A histidine on one of the target's helices offers a binder both a ring to lean against and a hydrogen-bonding partner, beside a stretch of largely nonpolar surface. The target is a globin family profile domain-containing protein from Fusarium oxysporum.

Target sequence: MASRPSPTSERPSYLDVLDNEHRKVLERAVRDLLSTEVAEVIYAQILDGLPTEKSLRDSSDYVKDHPVHSIQHTEICPGYVEKAREFSNQFDLSQLQIKFKTIKAFEDALPGSEQFSLRLIELVAVACHGIGAHLFDLDDGAHKHKVYEEWRQTVLEEKERRVESQRYYDPPPIAFCHRVYRYPE

The starting design is a 66-residue minibinder: MKKSREKLFQKLMEKNFGKKDVKGKDLYRIFKRLIKLSSDDDFYFFTFRDFIRLLAEMVKVVLKLT

In silico complex, binder last:
Amino acid sequence: MASRPSPTSERPSYLDVLDNEHRKVLERAVRDLLSTEVAEVIYAQILDGLPTEKSLRDSSDYVKDHPVHSIQHTEICPGYVEKAREFSNQFDLSQLQIKFKTIKAFEDALPGSEQFSLRLIELVAVACHGIGAHLFDLDDGAHKHKVYEEWRQTVLEEKERRVESQRYYDPPPIAFCHRVYRYPE
Amino acid sequence: MKKSREKLFQKLMEKNFGKKDVKGKDLYRIFKRLIKLSSDDDFYFFTFRDFIRLLAEMVKVVLKLT
Repeated sequence: MASRPSPTSERPSYLDVLDNEHRKVLERAVRDLLSTEVAEVIYAQILDGLPTEKSLRDSSDYVKDHPVHSIQHTEICPGYVEKAREFSNQFDLSQLQIKFKTIKAFEDALPGSEQFSLRLIELVAVACHGIGAHLFDLDDGAHKHKVYEEWRQTVLEEKERRVESQRYYDPPPIAFCHRVYRYPE
Repeated sequence: MKKSREKLFQKLMEKNFGKKDVKGKDLYRIFKRLIKLSSDDDFYFFTFRDFIRLLAEMVKVVLKLT
């Protein structure tokens, strides 16, 4: 078999580069996490295309324009919790690509050490981000195409009006939950 | 990120997780990593509340396995 090129630290890699001991623990951790009620609800919101009002609690003034409020999205639309659960039962971790340096940092951590637990949490968190991005790209959410895009377009138009007066603008993010992470209150 | 955001993060982790088995500063570093991923990808698909809850579940799962 032809030798594989050595990954660089910034290049994405599949998880099959992990030895069996590290890979088994990671697979178990991701499966256990995905089966929790917390994870199912969170990923169901991504599949639905909008978070619930409870999820956006403590928002700032600019978050008040989020479509969650105008449509009173207090519950996940019917069917999306079941879809999240089905995804969790069928998910194959081998499909993910994660930067090699993150994978290597976990593999270099000695089982039983504090670093092993910390690196495992980090790798699970990065995997969860990749899973979220995948589920958000699916094109069947109740709110992904209409409510979110209408709101996004309004924000873009407002920023363009300001830029024409100031010759500068910063377009809004494409994701369903805008800059809440940058300005937690 | 400012120290006030780090303090808020630590309080929310303590509230949701309840114990000091994992250093809040290390978890804050992981949180910052995910914010950077979201910023680089222009993908913000976890609310702050949901991310904190999910991270608390990750810690619980990992500590049970390790």

That histidine is the target's H129. Every structure and outcome here is a computed prediction, and none has been measured. Each step swaps binder residues in the template, meaning the best design so far.

## Step 1: Position 43

The binder's F43, in a loop, rests against the target's A133. What does F43->L do?

The model finds binding about as likely as before, so the template stays. Leucine only grazes the target's H129 and A133, which suggests that the ring contributes little in this template.

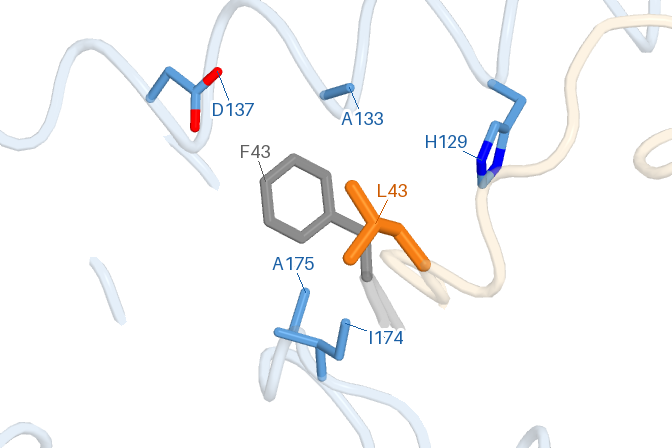
F43->L near the target's H129, A133 and D137, with the old side chain gray, the new one orange and target residues blue. These views use one predicted model apiece and draw its polar contacts as dashes; a bond that most other predictions lack is treated as absent in the text.

## Step 2: Position 53

R53, on the binder's third helix, lies against the target's V38. Does R53->K matter?

Predicted binding hardly moves, and the swap is dropped. Lysine keeps the positive charge but only brushes V38, so the closer contact appears dispensable.

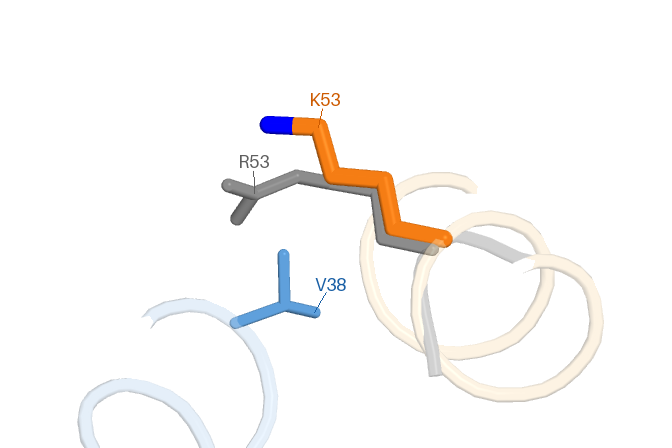
R53->K beside the target's V38.

## Step 3: Positions 45 and 46

In the binder's loop, F45 touches the target's I46, H129, G132 and A133, while F46 meets I42, Y43, I46 and C128. How do F45->A and F46->Y fare together?

The pair is about as likely to bind as the template, by the model, and is set aside. Alanine retains only the target's I46. Tyrosine keeps I42 and I46 and hydrogen-bonds to the backbone of C128. That bond may offset the lost ring, but the two effects cannot be separated.

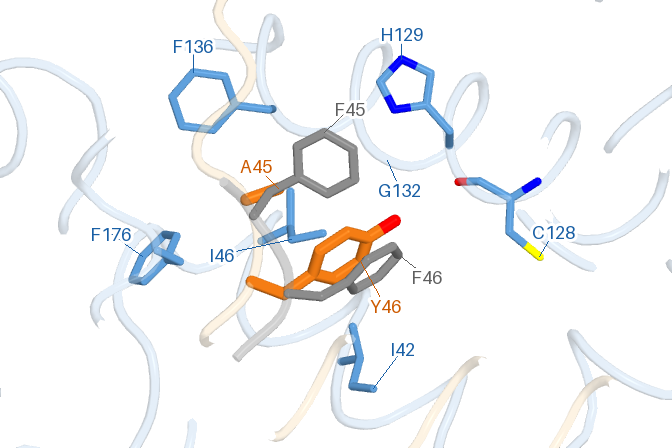
F45->A and F46->Y among the target's I42, I46, C128 and H129.

## Step 4: Position 58

M58, on the binder's third helix, sits among the target's L33, V124, A125 and C128. What follows from M58->I?

The design is more likely to bind, by the model, and becomes the template. Isoleucine trades C128 for I121 and keeps the other neighbors, while the binder's L34 gains the target's V126. A branched, less flexible side chain probably fits this nonpolar patch more snugly.

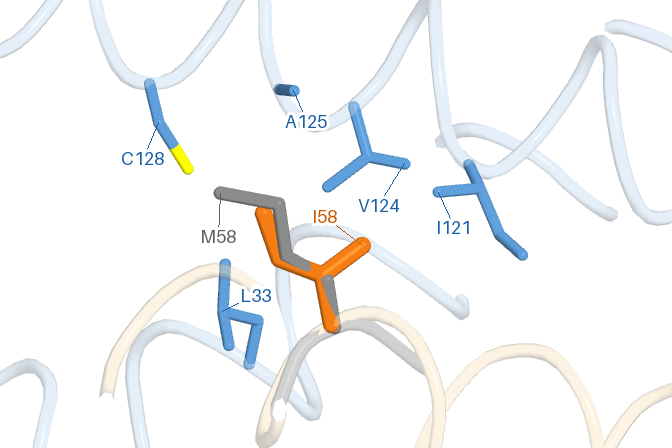
M58->I among the target's L33, I121, V124, A125 and C128.

## Step 5: Positions 9 and 65

The binder's F9, on the first helix, has no lasting target contact. L65, late in the third, leans on the target's R28 and A29. What about F9->K with L65->G?

The model rates binding less likely, and both swaps are discarded. Neither new residue holds a contact with the target. Glycine removes a side chain and tends to loosen helices, but lysine could also disturb the binder's own fold.

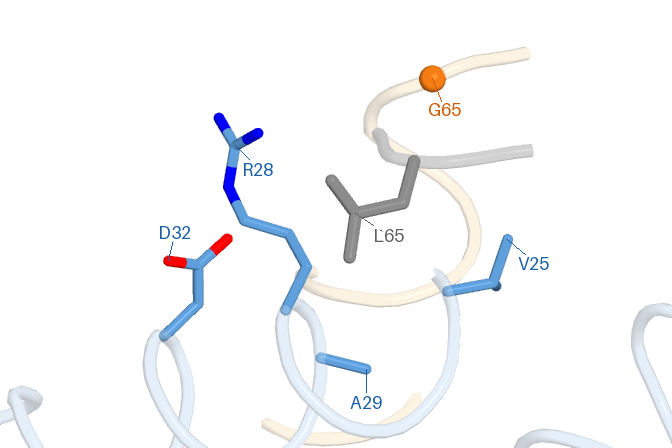
L65->G opposite the target's V25, R28, A29 and D32.

## Step 6: Positions 21 and 45

The binder's loop residue D21 makes no regular target contact, while F45 lies against the target's H129, G132 and A133. How does the design take D21->G and F45->Y?

Binding becomes more likely in the model, and both swaps enter the template. Tyrosine keeps the old contacts and reaches the target's F136, while glycine skims E114. The binder's F43, F48 and I58 also gain the target's F176, Y181 and C128, respectively. Wider aromatic contact may help, as may relief of repulsion near E114, so neither swap earns sole credit.

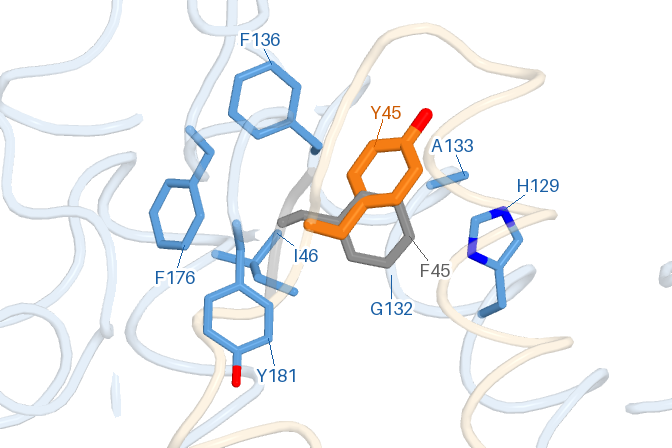
F45->Y near the target's H129, G132, A133 and F136.

## Step 7: Position 59

V59, on the binder's third helix, touches the target's I121. What comes of V59->L?

This version is less likely to bind, by the model, so valine stays. Leucine still meets I121, and the binder's D40 gains a salt bridge to the target's K99. However, the binder's V22 loses I121, and its R33 loses a hydrogen bond to T102. The larger side chain may nudge neighboring parts of the binder out of place.

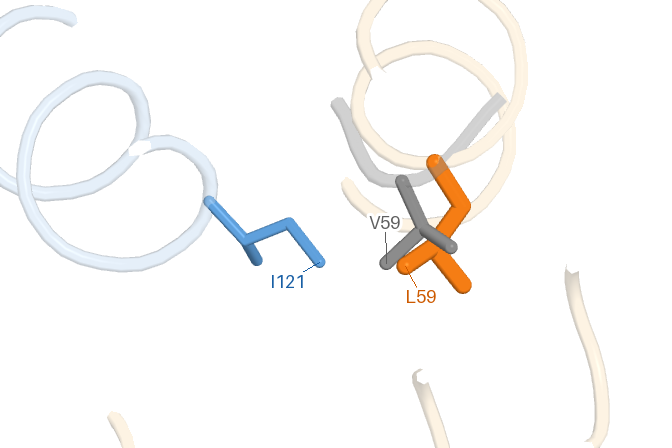
V59->L beside the target's I121.

## Step 8: Positions 31 and 61

The binder's F31, on the second helix, contacts the target's Y183. V61, on the third, meets A29, D32 and L33. Where do F31->V and V61->H lead?

The model makes this design far less likely to bind, and the template stands. Valine still reaches Y183. Histidine touches the target's D32 and T36 but leaves A29 and L33, and the binder's R33 gives up T102 and approaches the like-charged R119. A bulky ring at 61 or weakened support at 31 could be responsible.

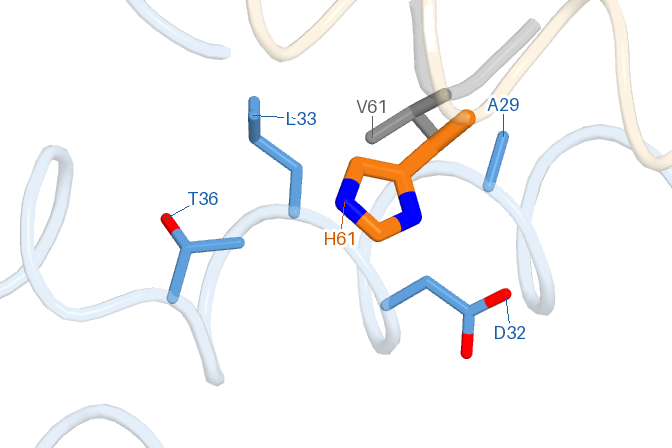
V61->H near the target's A29, D32, L33 and T36.

## Step 9: Positions 17 and 43

F17, on the binder's first helix, has no persistent target contact. F43 by now touches the target's F136, A175 and F176. What is the effect of F17->L with F43->K?

By the model, the result is more likely to bind, and it takes over as the template. Lysine keeps F136 and forms a salt bridge with the target's D137, while leucine stays clear of the target. Pairing charges plausibly outweighs the lost nonpolar contacts, though F17->L may contribute through the fold.

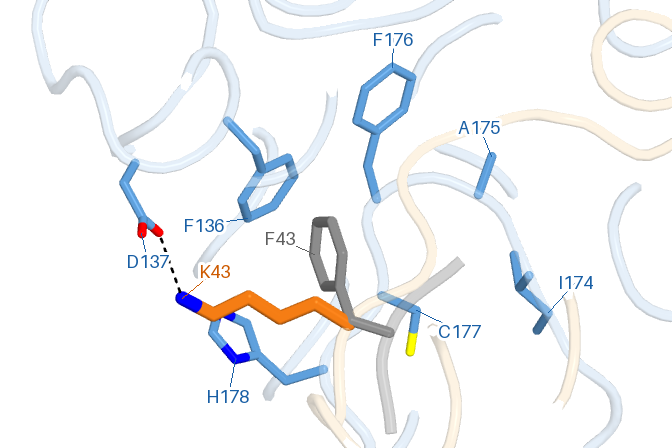
F43->K near the target's F136, D137 and F176.

## Step 10: Position 61

The binder's V61 still meets the target's A29, D32 and L33. How does V61->K compare?

The predicted chance of binding is much the same, and valine remains. Lysine touches only D32, whose opposite charge may compensate for the lost contacts. Leaving A29 and L33 therefore seems insufficient to explain step 8.

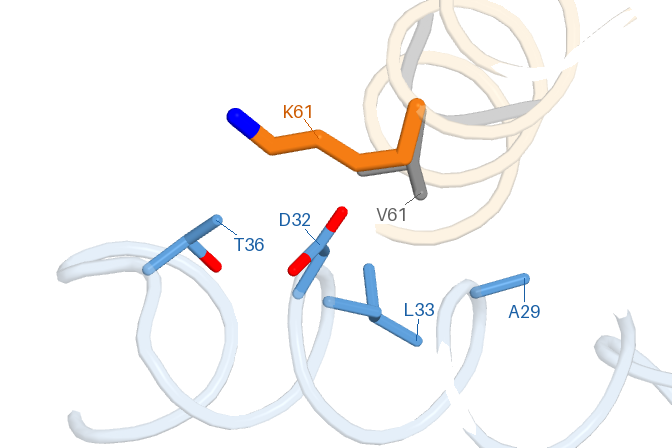
V61->K near the target's A29, D32, L33 and T36.

## Step 11: Position 44

The binder's loop residue Y44 rests on the target's I174 and shares a backbone hydrogen bond with C177. What does Y44->Q change?

Binding is neither more nor less likely, by the model, and the template is kept. Glutamine's backbone pairs with the target's F176 instead, and the residue also touches H178 and hydrogen-bonds to its backbone. This target loop seems to accept alternative arrangements.

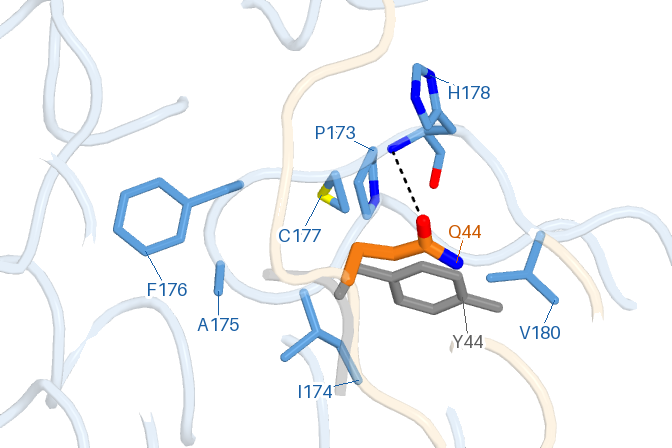
Y44->Q along the target's loop, including I174, F176, C177 and H178.

## Step 12: Position 27

L27, on the binder's second helix, makes only glancing contact with the target's I121. What happens with L27->F?

Binding is far less likely in the model, and the swap is rejected. The ring finds no stable target contact, and the binder shifts. Its first helix meets the target's E114, L118 and I121, while its D26 loses L118 and its R29 loses a salt bridge to E122. The extra bulk may disrupt how the binder's helices fit together.

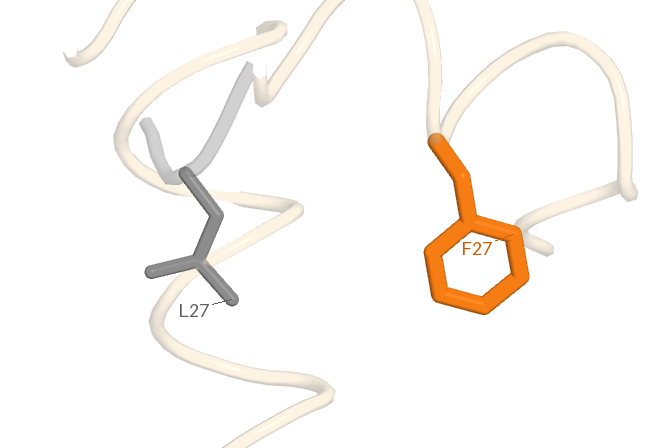
L27->F, with the old binder laid onto the new pose and no target residue close enough to draw.

## Step 13: Position 49

R49, on the binder's third helix, contacts the target's S55 and the similarly positive K54. How does R49->L turn out?

The model sees about the same likelihood of binding, so arginine stays. Leucine lightly brushes the target's K54, S55, R57 and D58. Relief from repulsion may be canceled by looser contact.

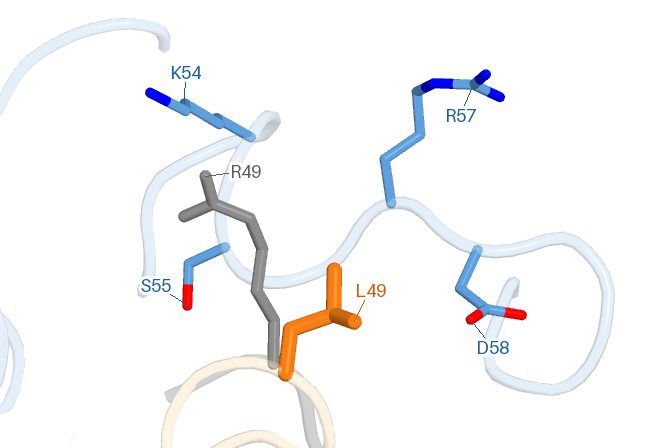
R49->L near the target's K54, S55, R57 and D58.

## Step 14: Position 50

D50, on the binder's third helix, touches the target's I42 and hydrogen-bonds to Q45 and S55. What about D50->E?

Predicted binding holds level, and the template is unchanged. Glutamate preserves those contacts, although the binder's T47 loses a hydrogen bond to S55. Either acid seems able to serve these polar partners.

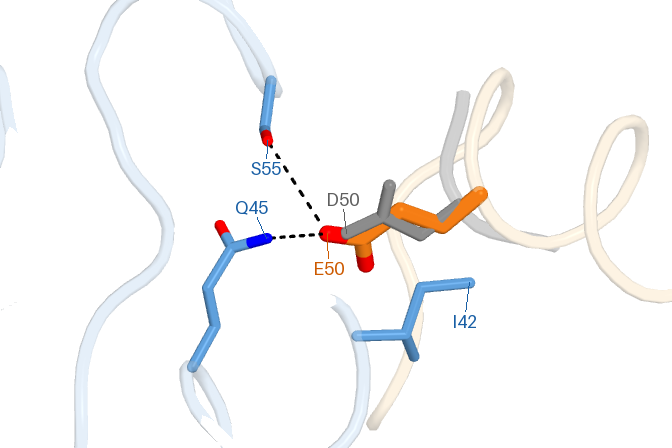
D50->E with the target's I42, Q45 and S55.

## Step 15: Positions 37 and 50

L37, on the binder's second helix, lies against the target's V126 and H129, and D50 still bonds to Q45 and S55. How do L37->S and D50->G fare?

Together they make binding less likely, by the model, and neither is kept. Serine only skims the target's K99, and glycine only skims I42. Losing the nonpolar contact, the hydrogen bonds or both could explain the decline.

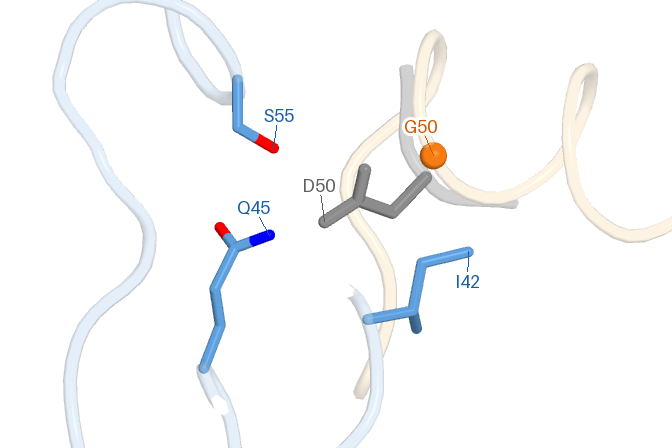
D50->G opposite the target's I42, Q45 and S55.

## Step 16: Positions 57 and 59

On the binder's third helix, E57 touches the target's L33, T36 and V38, and V59 touches I121. What results from E57->D with V59->L?

The model judges binding far less likely, and the template stays. Aspartate hydrogen-bonds to T36 and keeps V38 but loses L33, while leucine retains I121. The binder shifts much as in step 12, again breaking the salt bridge from its R29 to the target's E122. V59->L was unfavorable alone on an earlier template, so it probably shares the blame.

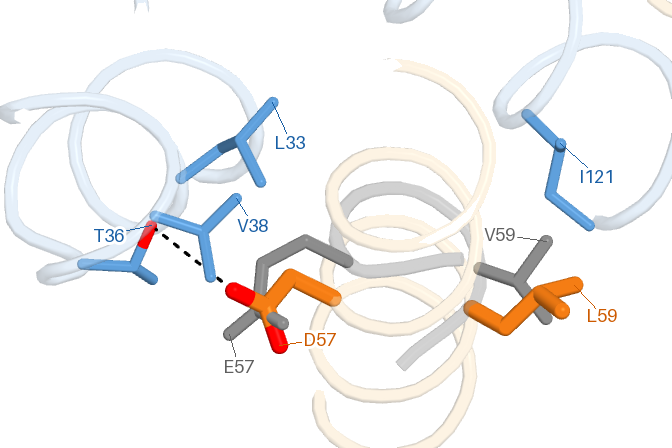
E57->D and V59->L near the target's L33, T36, V38 and I121.

## What the target wants

The best design is the template from step 9, carrying F17->L, D21->G, F43->K, F45->Y and M58->I. By the model, it is far more likely to bind than the start, and its interface is predicted with confidence.

Final sequence: MKKSREKLFQKLMEKNLGKKGVKGKDLYRIFKRLIKLSSDDDKYYFTFRDFIRLLAEIVKVVLKLT

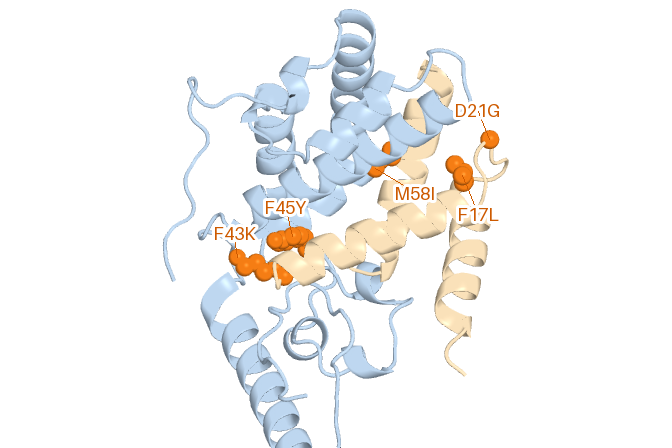
The final complex, with the target pale blue, the binder pale orange and side chains that differ from the start as orange spheres.

The predictions favor a nonpolar face on the binder's third helix, with isoleucine at 58 and valine at 59 against the target's I121. The binder's L54, V62 and L65 extend that face, though none was tested alone. Around the target's H129, the favored design places L37, a hydrogen-bonding D41 and Y45, with K43 paired to the target's D137. The tyrosine and lysine each arrived with a second swap, so their individual value is inferred.

At the polar margins, the predictions accept either acid at binder position 50 for the target's Q45 and S55, and the best design holds R29 and R33 against the target's E122. Binder positions 44, 49, 53 and 61 each tolerate the single swap tried there.

The predictions disfavor added bulk at binder positions 27 and 59, even though the change looks modest. They also argue against the pairs that put glycine at 50 or 65, and especially against V31 with H61 and D57 with L59.